Researcher: The target is cellular retinoic acid-binding protein 1, with this sequence: MPNFAGTWKMKSSENFDELLKALGVNAMLRKLAVTAASKPHVEIQQNGEQFYIRTYTTIRTTEINFHIGEEFNEETVDGRKCKSLATWETENKMYCKQTLLSGNGPKTFWTRELRGDELILTFGADDVVCTRIYMRA

The starting minibinder is: MTLFEIVYRTFSGSEQRILSRMVRGYKRRRARGELREARRKFTEAAMRNFGMTREDARMFAEMWAAYIP

The predicted pose of the binder on its target:
């Protein structure tokens, strides 16, 4: 069973501005988000298939609490309310499908994958994918 | 240089002037104990002045609130 638990610090982020642009995020908000989201810090607690993930930046803290295979409430990267469902794509990678509670927009998802000492997080909006790599703190 | 100053400097002069007015209004309402109204008015101003959707404006306001002294 993969062990995601621990404290993680972001090592790299690619394509975040393009992801936000694909989501239709206003240019001023994109500037703020890209600049202010430096050095995010992630705390994961795991008990079997139950997960708690807290993400800290200098301007925001977000939390999700979920069980693999059970829908939970979340917000998309751009802050729209959705229902999320995380399942195992591979033995070390979870895939989370997101469905907006209302309105229309790009199809969104995220993945979290353990790869050696790295946690690989992706955010998708249609065919645009942002990749963030974290190292254990 | 603070994170607020770093981000602020990326905006145009006209954008900076608008944002400064919005921040002053926020601070005034906050000083009166009107935090909900301060956040609501800031959000509405972001929609009006920068063409943001409500979702974007709410997030913009949330992100800035941490740095308004």
């Amino acid at each position: 069973m993969p062990n995601f638990a621990g404290t993680w610090k972001m090592k790299s982020s690619e394509n975040f501005d393009e992801l936000l642009k694909a989501l239709g995020v206003n240019a001023m908000l994109r500037k703020l988000a890209v600049t202010a989201a430096s050095k995010p810090h992630v705390e994961i607690q795991q008990n079997g298939e139950q997960f708690y993930i807290r993400t800290y930046t200098t301007i925001r803290t977000t939390e999700i609490n979920f069980h693999i295979g059970e829908e939970f409430n979340e917000e998309t990267v751009d802050g729209r309310k959705c229902k999320s469902l995380a399942t195992w794509e591979t033995e070390n990678k979870m895939y989370c499908k997101q469905t907006l509670l209302s309105g229309n927009g790009p199809k969104t998802f995220w993945t979290r994958e353990l790869r050696g000492d790295e946690l690989i997080l992706t955010f998708g909006a249609d065919d645009v994918v942002c990749t963030r790599i974290y190292m254990r703190a | 240089m603070t994170l607020f100053e770093i981000v602020y400097r990326t905006f145009s002069g006209s954008e900076q002037r608008i944002l400064s007015r919005m921040v002053r209004g926020y601070k005034r309402r906050r000083a009166r104990g009107e935090l909900r109204e301060a956040r609501r008015k800031f959000t509405e101003a972001a929609m009006r002045n920068f063409g943001m959707t409500r979702e974007d404006a709410r997030m913009f306001a949330e992100m800035w609130a941490a740095y308004i002294p």

How does it sit?

Modeller: Binder V7, F11, E15, F50, F60, M63 and W64 gather around a largely hydrophobic target helix carrying M28, L29 and L32. The binder's fourth helix also reaches target I59 and R60. All structures and binding outcomes here are predicted rather than measured.

Researcher: Binder M63 touches target L32, A33 and I59. Does M63Y push affinity up or down?

Modeller: Up, by prediction, making this design the template. Y63 keeps only the I59 contact, while binder L19 and M52 reach target M28. The gain may come from that shift in packing.

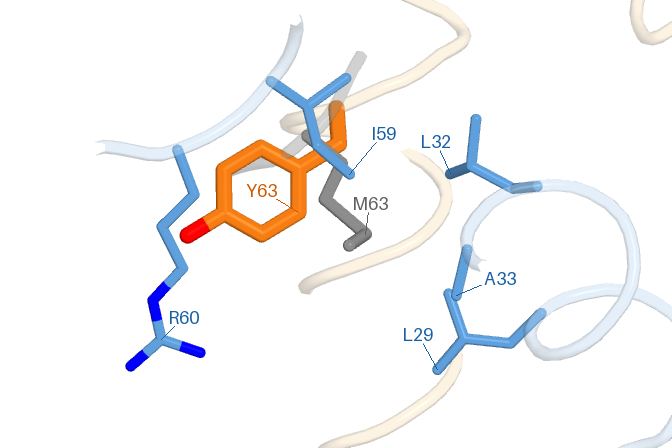
M63Y beside target L29, L32, A33, I59 and R60, with the old side chain gray, the new orange and the target blue. These views use one predicted model apiece and draw its polar contacts as dashes; the text counts only contacts that most of the models share.

Researcher: Binder S12 has no steady partner, and W64 rests against target L32. Is S12E+W64I worth it?

Modeller: Probably not; binding is predicted to fall sharply. I64 still meets L32, but binder T10 loses its backbone hydrogen bond to target K31. Either substitution could be responsible.

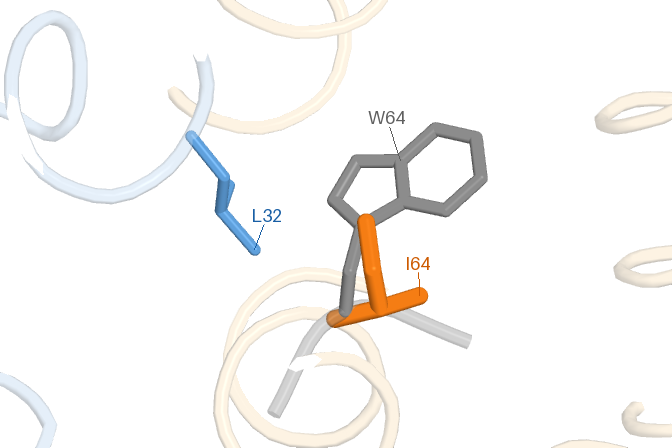
W64I beside target L32.

Researcher: Binder F50 and D56 both hydrogen-bond to target N26, and touch M28 and L29 respectively. Is F50L+D56N stronger, weaker or unchanged?

Modeller: About unchanged in the prediction, so the template stays. L50 and N56 preserve those interactions, and N56 adds target V25. Both hydrogen bonds involve backbone, which may explain the tolerance.

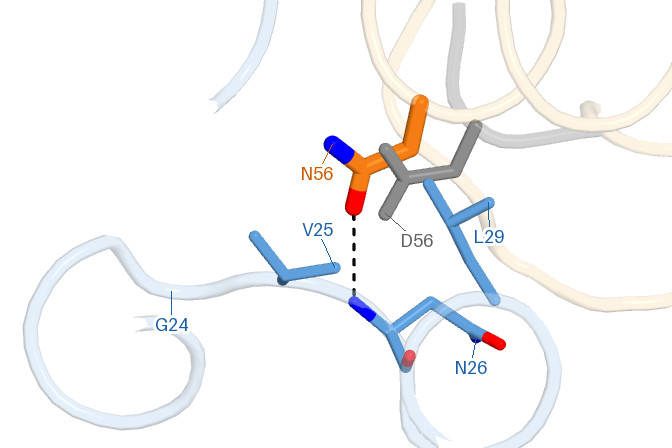
D56N beside target G24, V25, N26 and L29.

Researcher: Binder W64 sits against target L32. Would W64M alone give a better binder or a worse one?

Modeller: A worse one, as modelled. Methionine still touches L32, though binder L19 leaves target M28. A flexible chain may support this template's packing less well than the rigid ring.

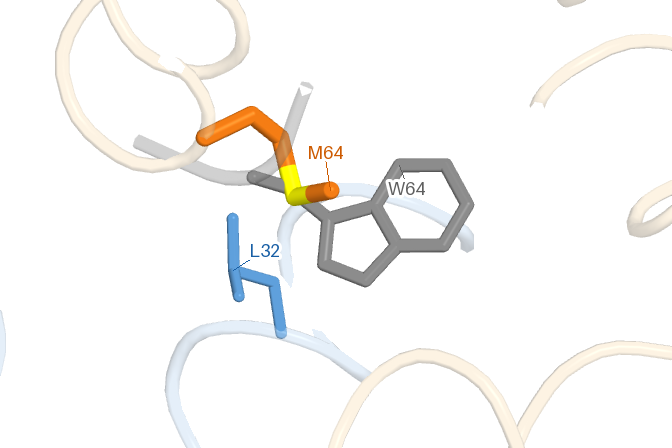
W64M beside target L32.

Researcher: Binder E55 makes no lasting contact. Which way does E55R move affinity?

Modeller: Up, the prediction says, and it joins the template. R55 forms a salt bridge and a backbone hydrogen bond with target D78, and lies against G79 and R80. Pairing with the acid apparently outweighs repulsion from R80.

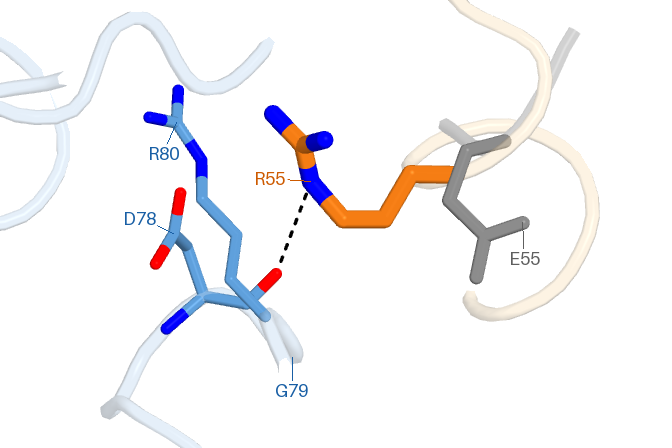
E55R beside target D78, G79 and R80.

Researcher: Binder I6 has no steady contact, F11 touches target M28 and K31, and Y63 now meets L32 and I59. Is I6K+F11Y+Y63M worthwhile?

Modeller: Probably, yes. A gain is predicted, and all three carry forward. Y11 keeps its packing and hydrogen-bonds to the target's M28 backbone, M63 regains target A33, and K6 stays unengaged. The added hydroxyl is a plausible cause, but its effect isn't isolated.

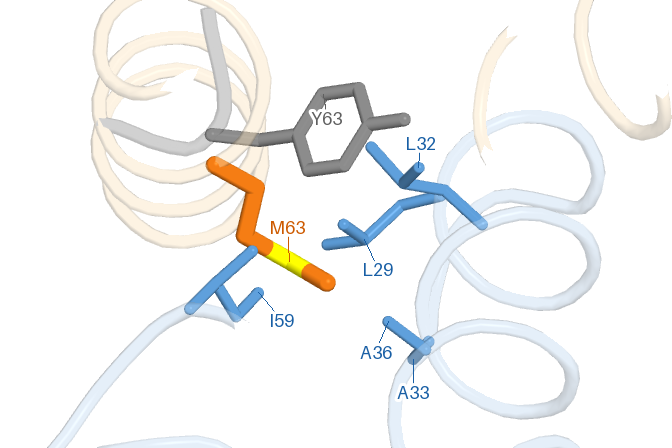
Y63M beside target L29, L32, A33, A36 and I59.

Researcher: Binder F50 touches target M28 and has a backbone hydrogen bond to N26. How would you class F50L alone?

Modeller: No real change is expected. L50 loses the hydrogen bond but still covers M28, suggesting that this contact needs no aromatic ring.

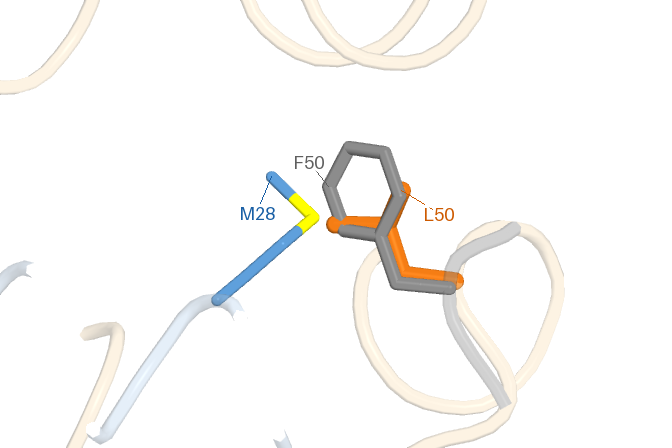
F50L beside target M28.

Researcher: Binder T2 has no regular contact with the target. Would T2S help or hurt?

Modeller: Neither, by prediction. Serine finds no partner either, so this conservative loop substitution probably leaves the interface alone.

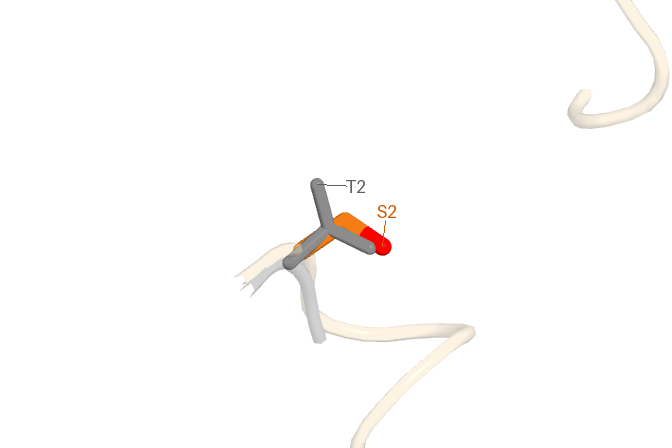
T2S, with no target residue close enough to draw.

Researcher: Binder E15 lies against target M28. Does E15W raise or lower affinity?

Modeller: It lowers predicted affinity a great deal. W15 still touches M28, and the contacts don't explain the drop.

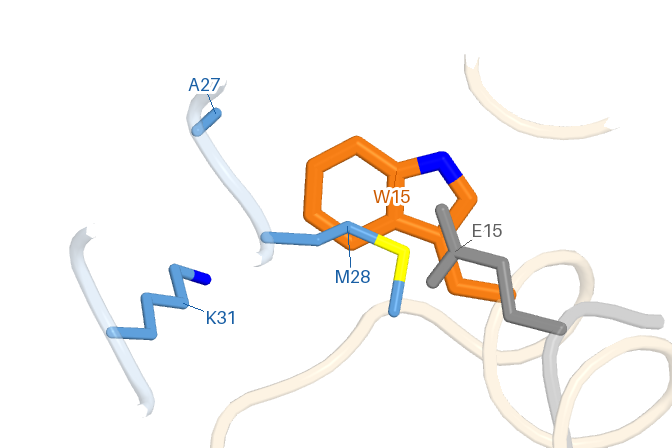
E15W beside target A27, M28 and K31.

Researcher: Is E15F worth making at that same M28 contact?

Modeller: Probably not; a large loss is predicted, so E15 stays. F15 keeps M28, binder M52 gains target M28 and L29, and binder L3 leaves target T35. Perhaps the site needs glutamate's charge or has little room for a ring.

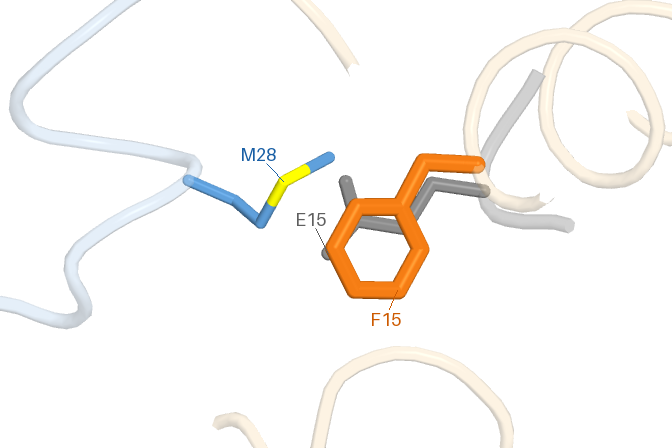
E15F beside target M28.

Researcher: Binder M63 meets target L32, A33 and I59, while Y67 meets T58 and I59. Stronger, weaker or unchanged with M63L+Y67I?

Modeller: Stronger, as computed, and this becomes the template. L63 touches target L32, I59 and R60, I67 keeps I59, and binder T10 settles against target K31. Branched hydrophobic chains may fit this surface well, though neither substitution can be credited alone.

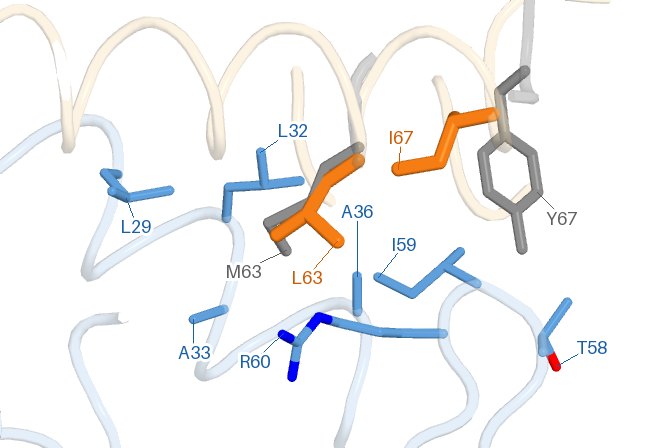
M63L+Y67I among target residues including L32, T58, I59 and R60.

Researcher: Binder Y11 engages target M28 and K31, L63 spans L32, I59 and R60, and A66 touches I59. Would Y11F+L63R+A66I bind better or worse?

Modeller: Worse, in the prediction. I66 keeps I59, but F11 lacks the hydrogen bond to M28, and R63 puts positive charge near target R60. Either could contribute, despite a new salt bridge from binder E15 to target K31.

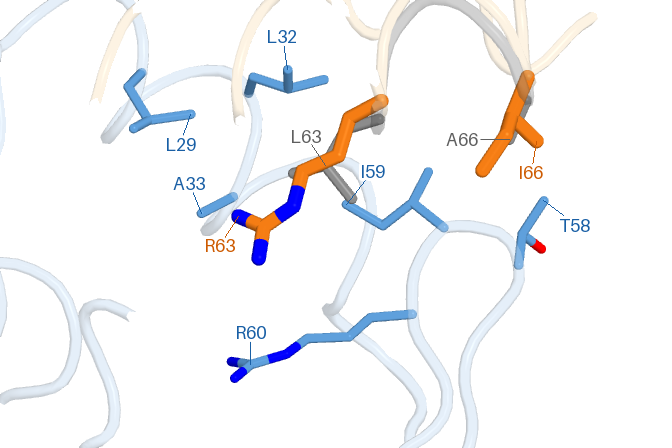
L63R+A66I among target residues including L32, I59 and R60.

Researcher: Binder W64 still leans on target L32. Is affinity up or down with W64L?

Modeller: Neither direction, as modelled. L64 holds that contact, although binder I67 loses target I59. Tryptophan seems dispensable here; the contrast with methionine could reflect side-chain shape or the changed template.

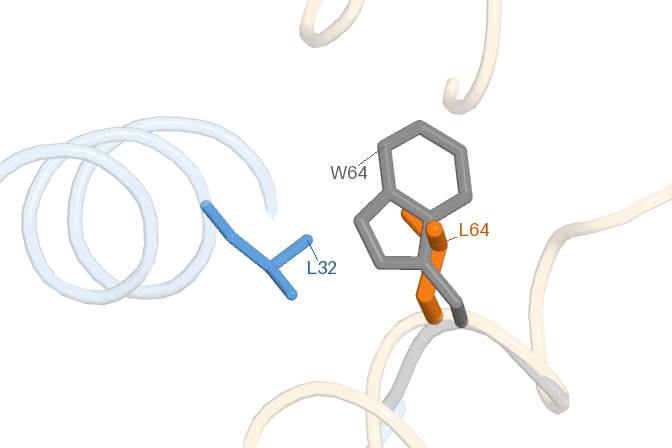
W64L beside target L32.

Researcher: Binder K6 grazes target T35, L63 meets L32, I59 and R60, and W64 meets L32. Is K6L+L63Y+W64V worth it?

Modeller: Not for binding; little change is expected. L6 still only brushes T35, Y63 adds target L29, and V64 scarcely reaches L32. Binder A66 and I67 leave target I59, so gains and losses may cancel.

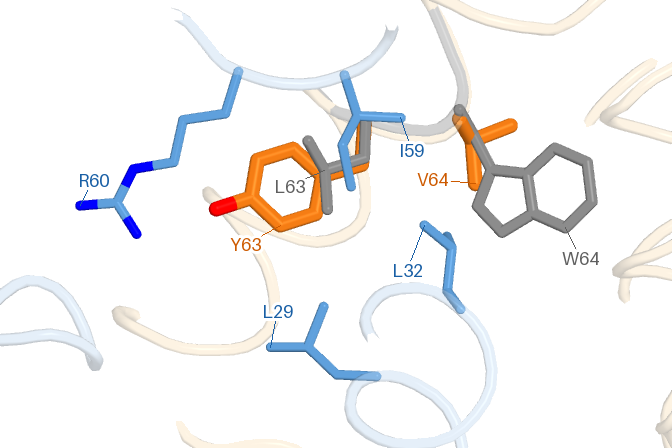
L63Y+W64V beside target L29, L32, I59 and R60.

Researcher: Binder E62 just brushes target R60. Where does E62Q fall: stronger, weaker or unchanged?

Modeller: Essentially unchanged, by prediction. Q62 has no steady contact, suggesting that the acid contributes little through R60.

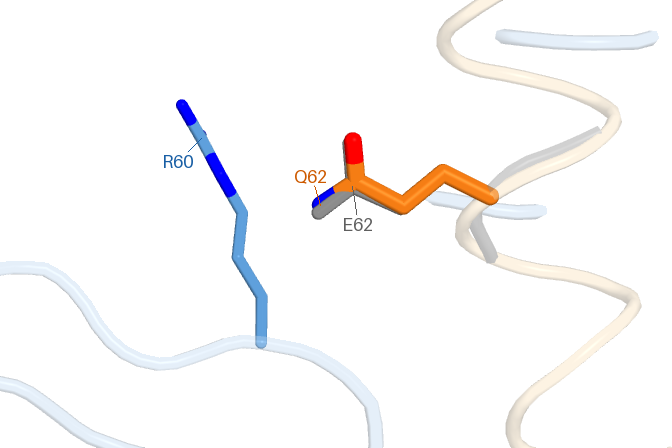
E62Q beside target R60.

Researcher: Binder E15 touches target M28, M59 touches L29 and R60, and W64 touches L32. Would E15Y+M59Y+W64V improve or weaken binding?

Modeller: It weakens predicted binding greatly. Y15 keeps M28, Y59 adds a hydrogen bond to R60, and V64 hardly meets L32. Binder L63 and I67 lose target R60 and I59 respectively. The other aromatics at 15 make E15Y the likeliest cause, though it isn't isolated.

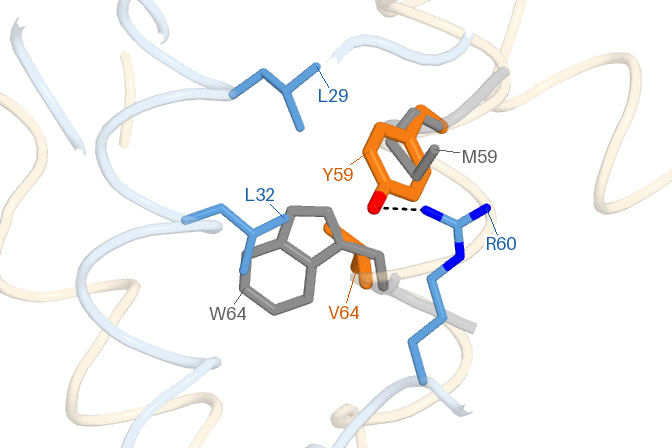
M59Y+W64V beside target L29, L32 and R60.

Researcher: With binder L63 against target L32, I59 and R60, which way does L63F push affinity?

Modeller: Neither way appreciably, as computed. F63 adds target L29, but binder M59 loses R60 and I67 loses I59. The larger ring seems to gain contact at its neighbours' expense.

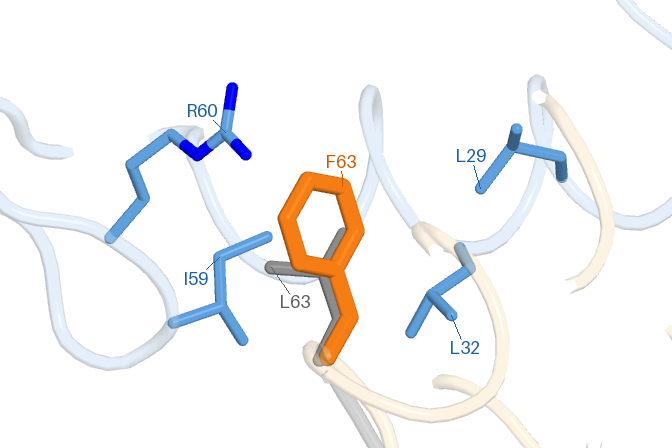
L63F beside target L29, L32, I59 and R60.

Researcher: Which design ranks best overall?

Modeller: The template carrying I6K+F11Y+E55R+M63L+Y67I, which is predicted to bind far better than the start, with a confidently modelled interface. Its sequence is: MTLFEKVYRTYSGSEQRILSRMVRGYKRRRARGELREARRKFTEAAMRNFGMTRRDARMFAELWAAIIP

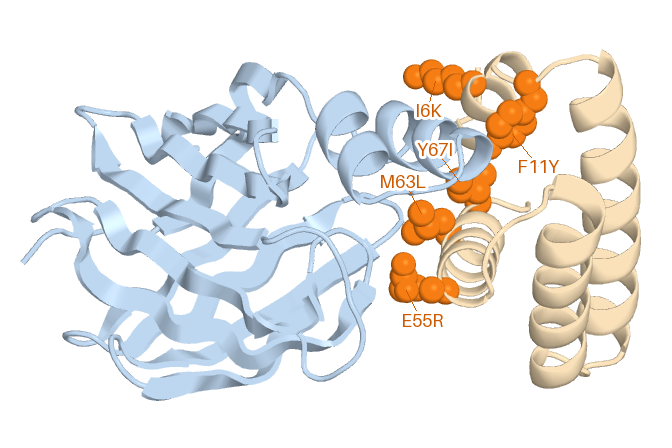
The whole final complex, with the target pale blue, the binder pale orange and side chains that differ from the start as orange spheres.

Researcher: What does this target want from a binder?

Modeller: The predictions favor hydrophobic cover over target M28, L29, L32 and I59, supplied by binder positions 7, 11, 50, 59, 60, 63, 64 and 67. Leucine and phenylalanine serve about equally at 50 and 63, and isoleucine at 67 works alongside L63. At 64, tryptophan or leucine suits the best template, while methionine weakens predicted binding in an earlier one.

Around that patch, they favor specific polar partners: arginine at 55 for target D78, aspartate or asparagine at 56 for the N26 backbone, and probably tyrosine at 11 for the M28 backbone. They argue for keeping glutamate at 15 and avoiding aromatics there, and, less certainly, for avoiding positive charge at 63 beside target R60.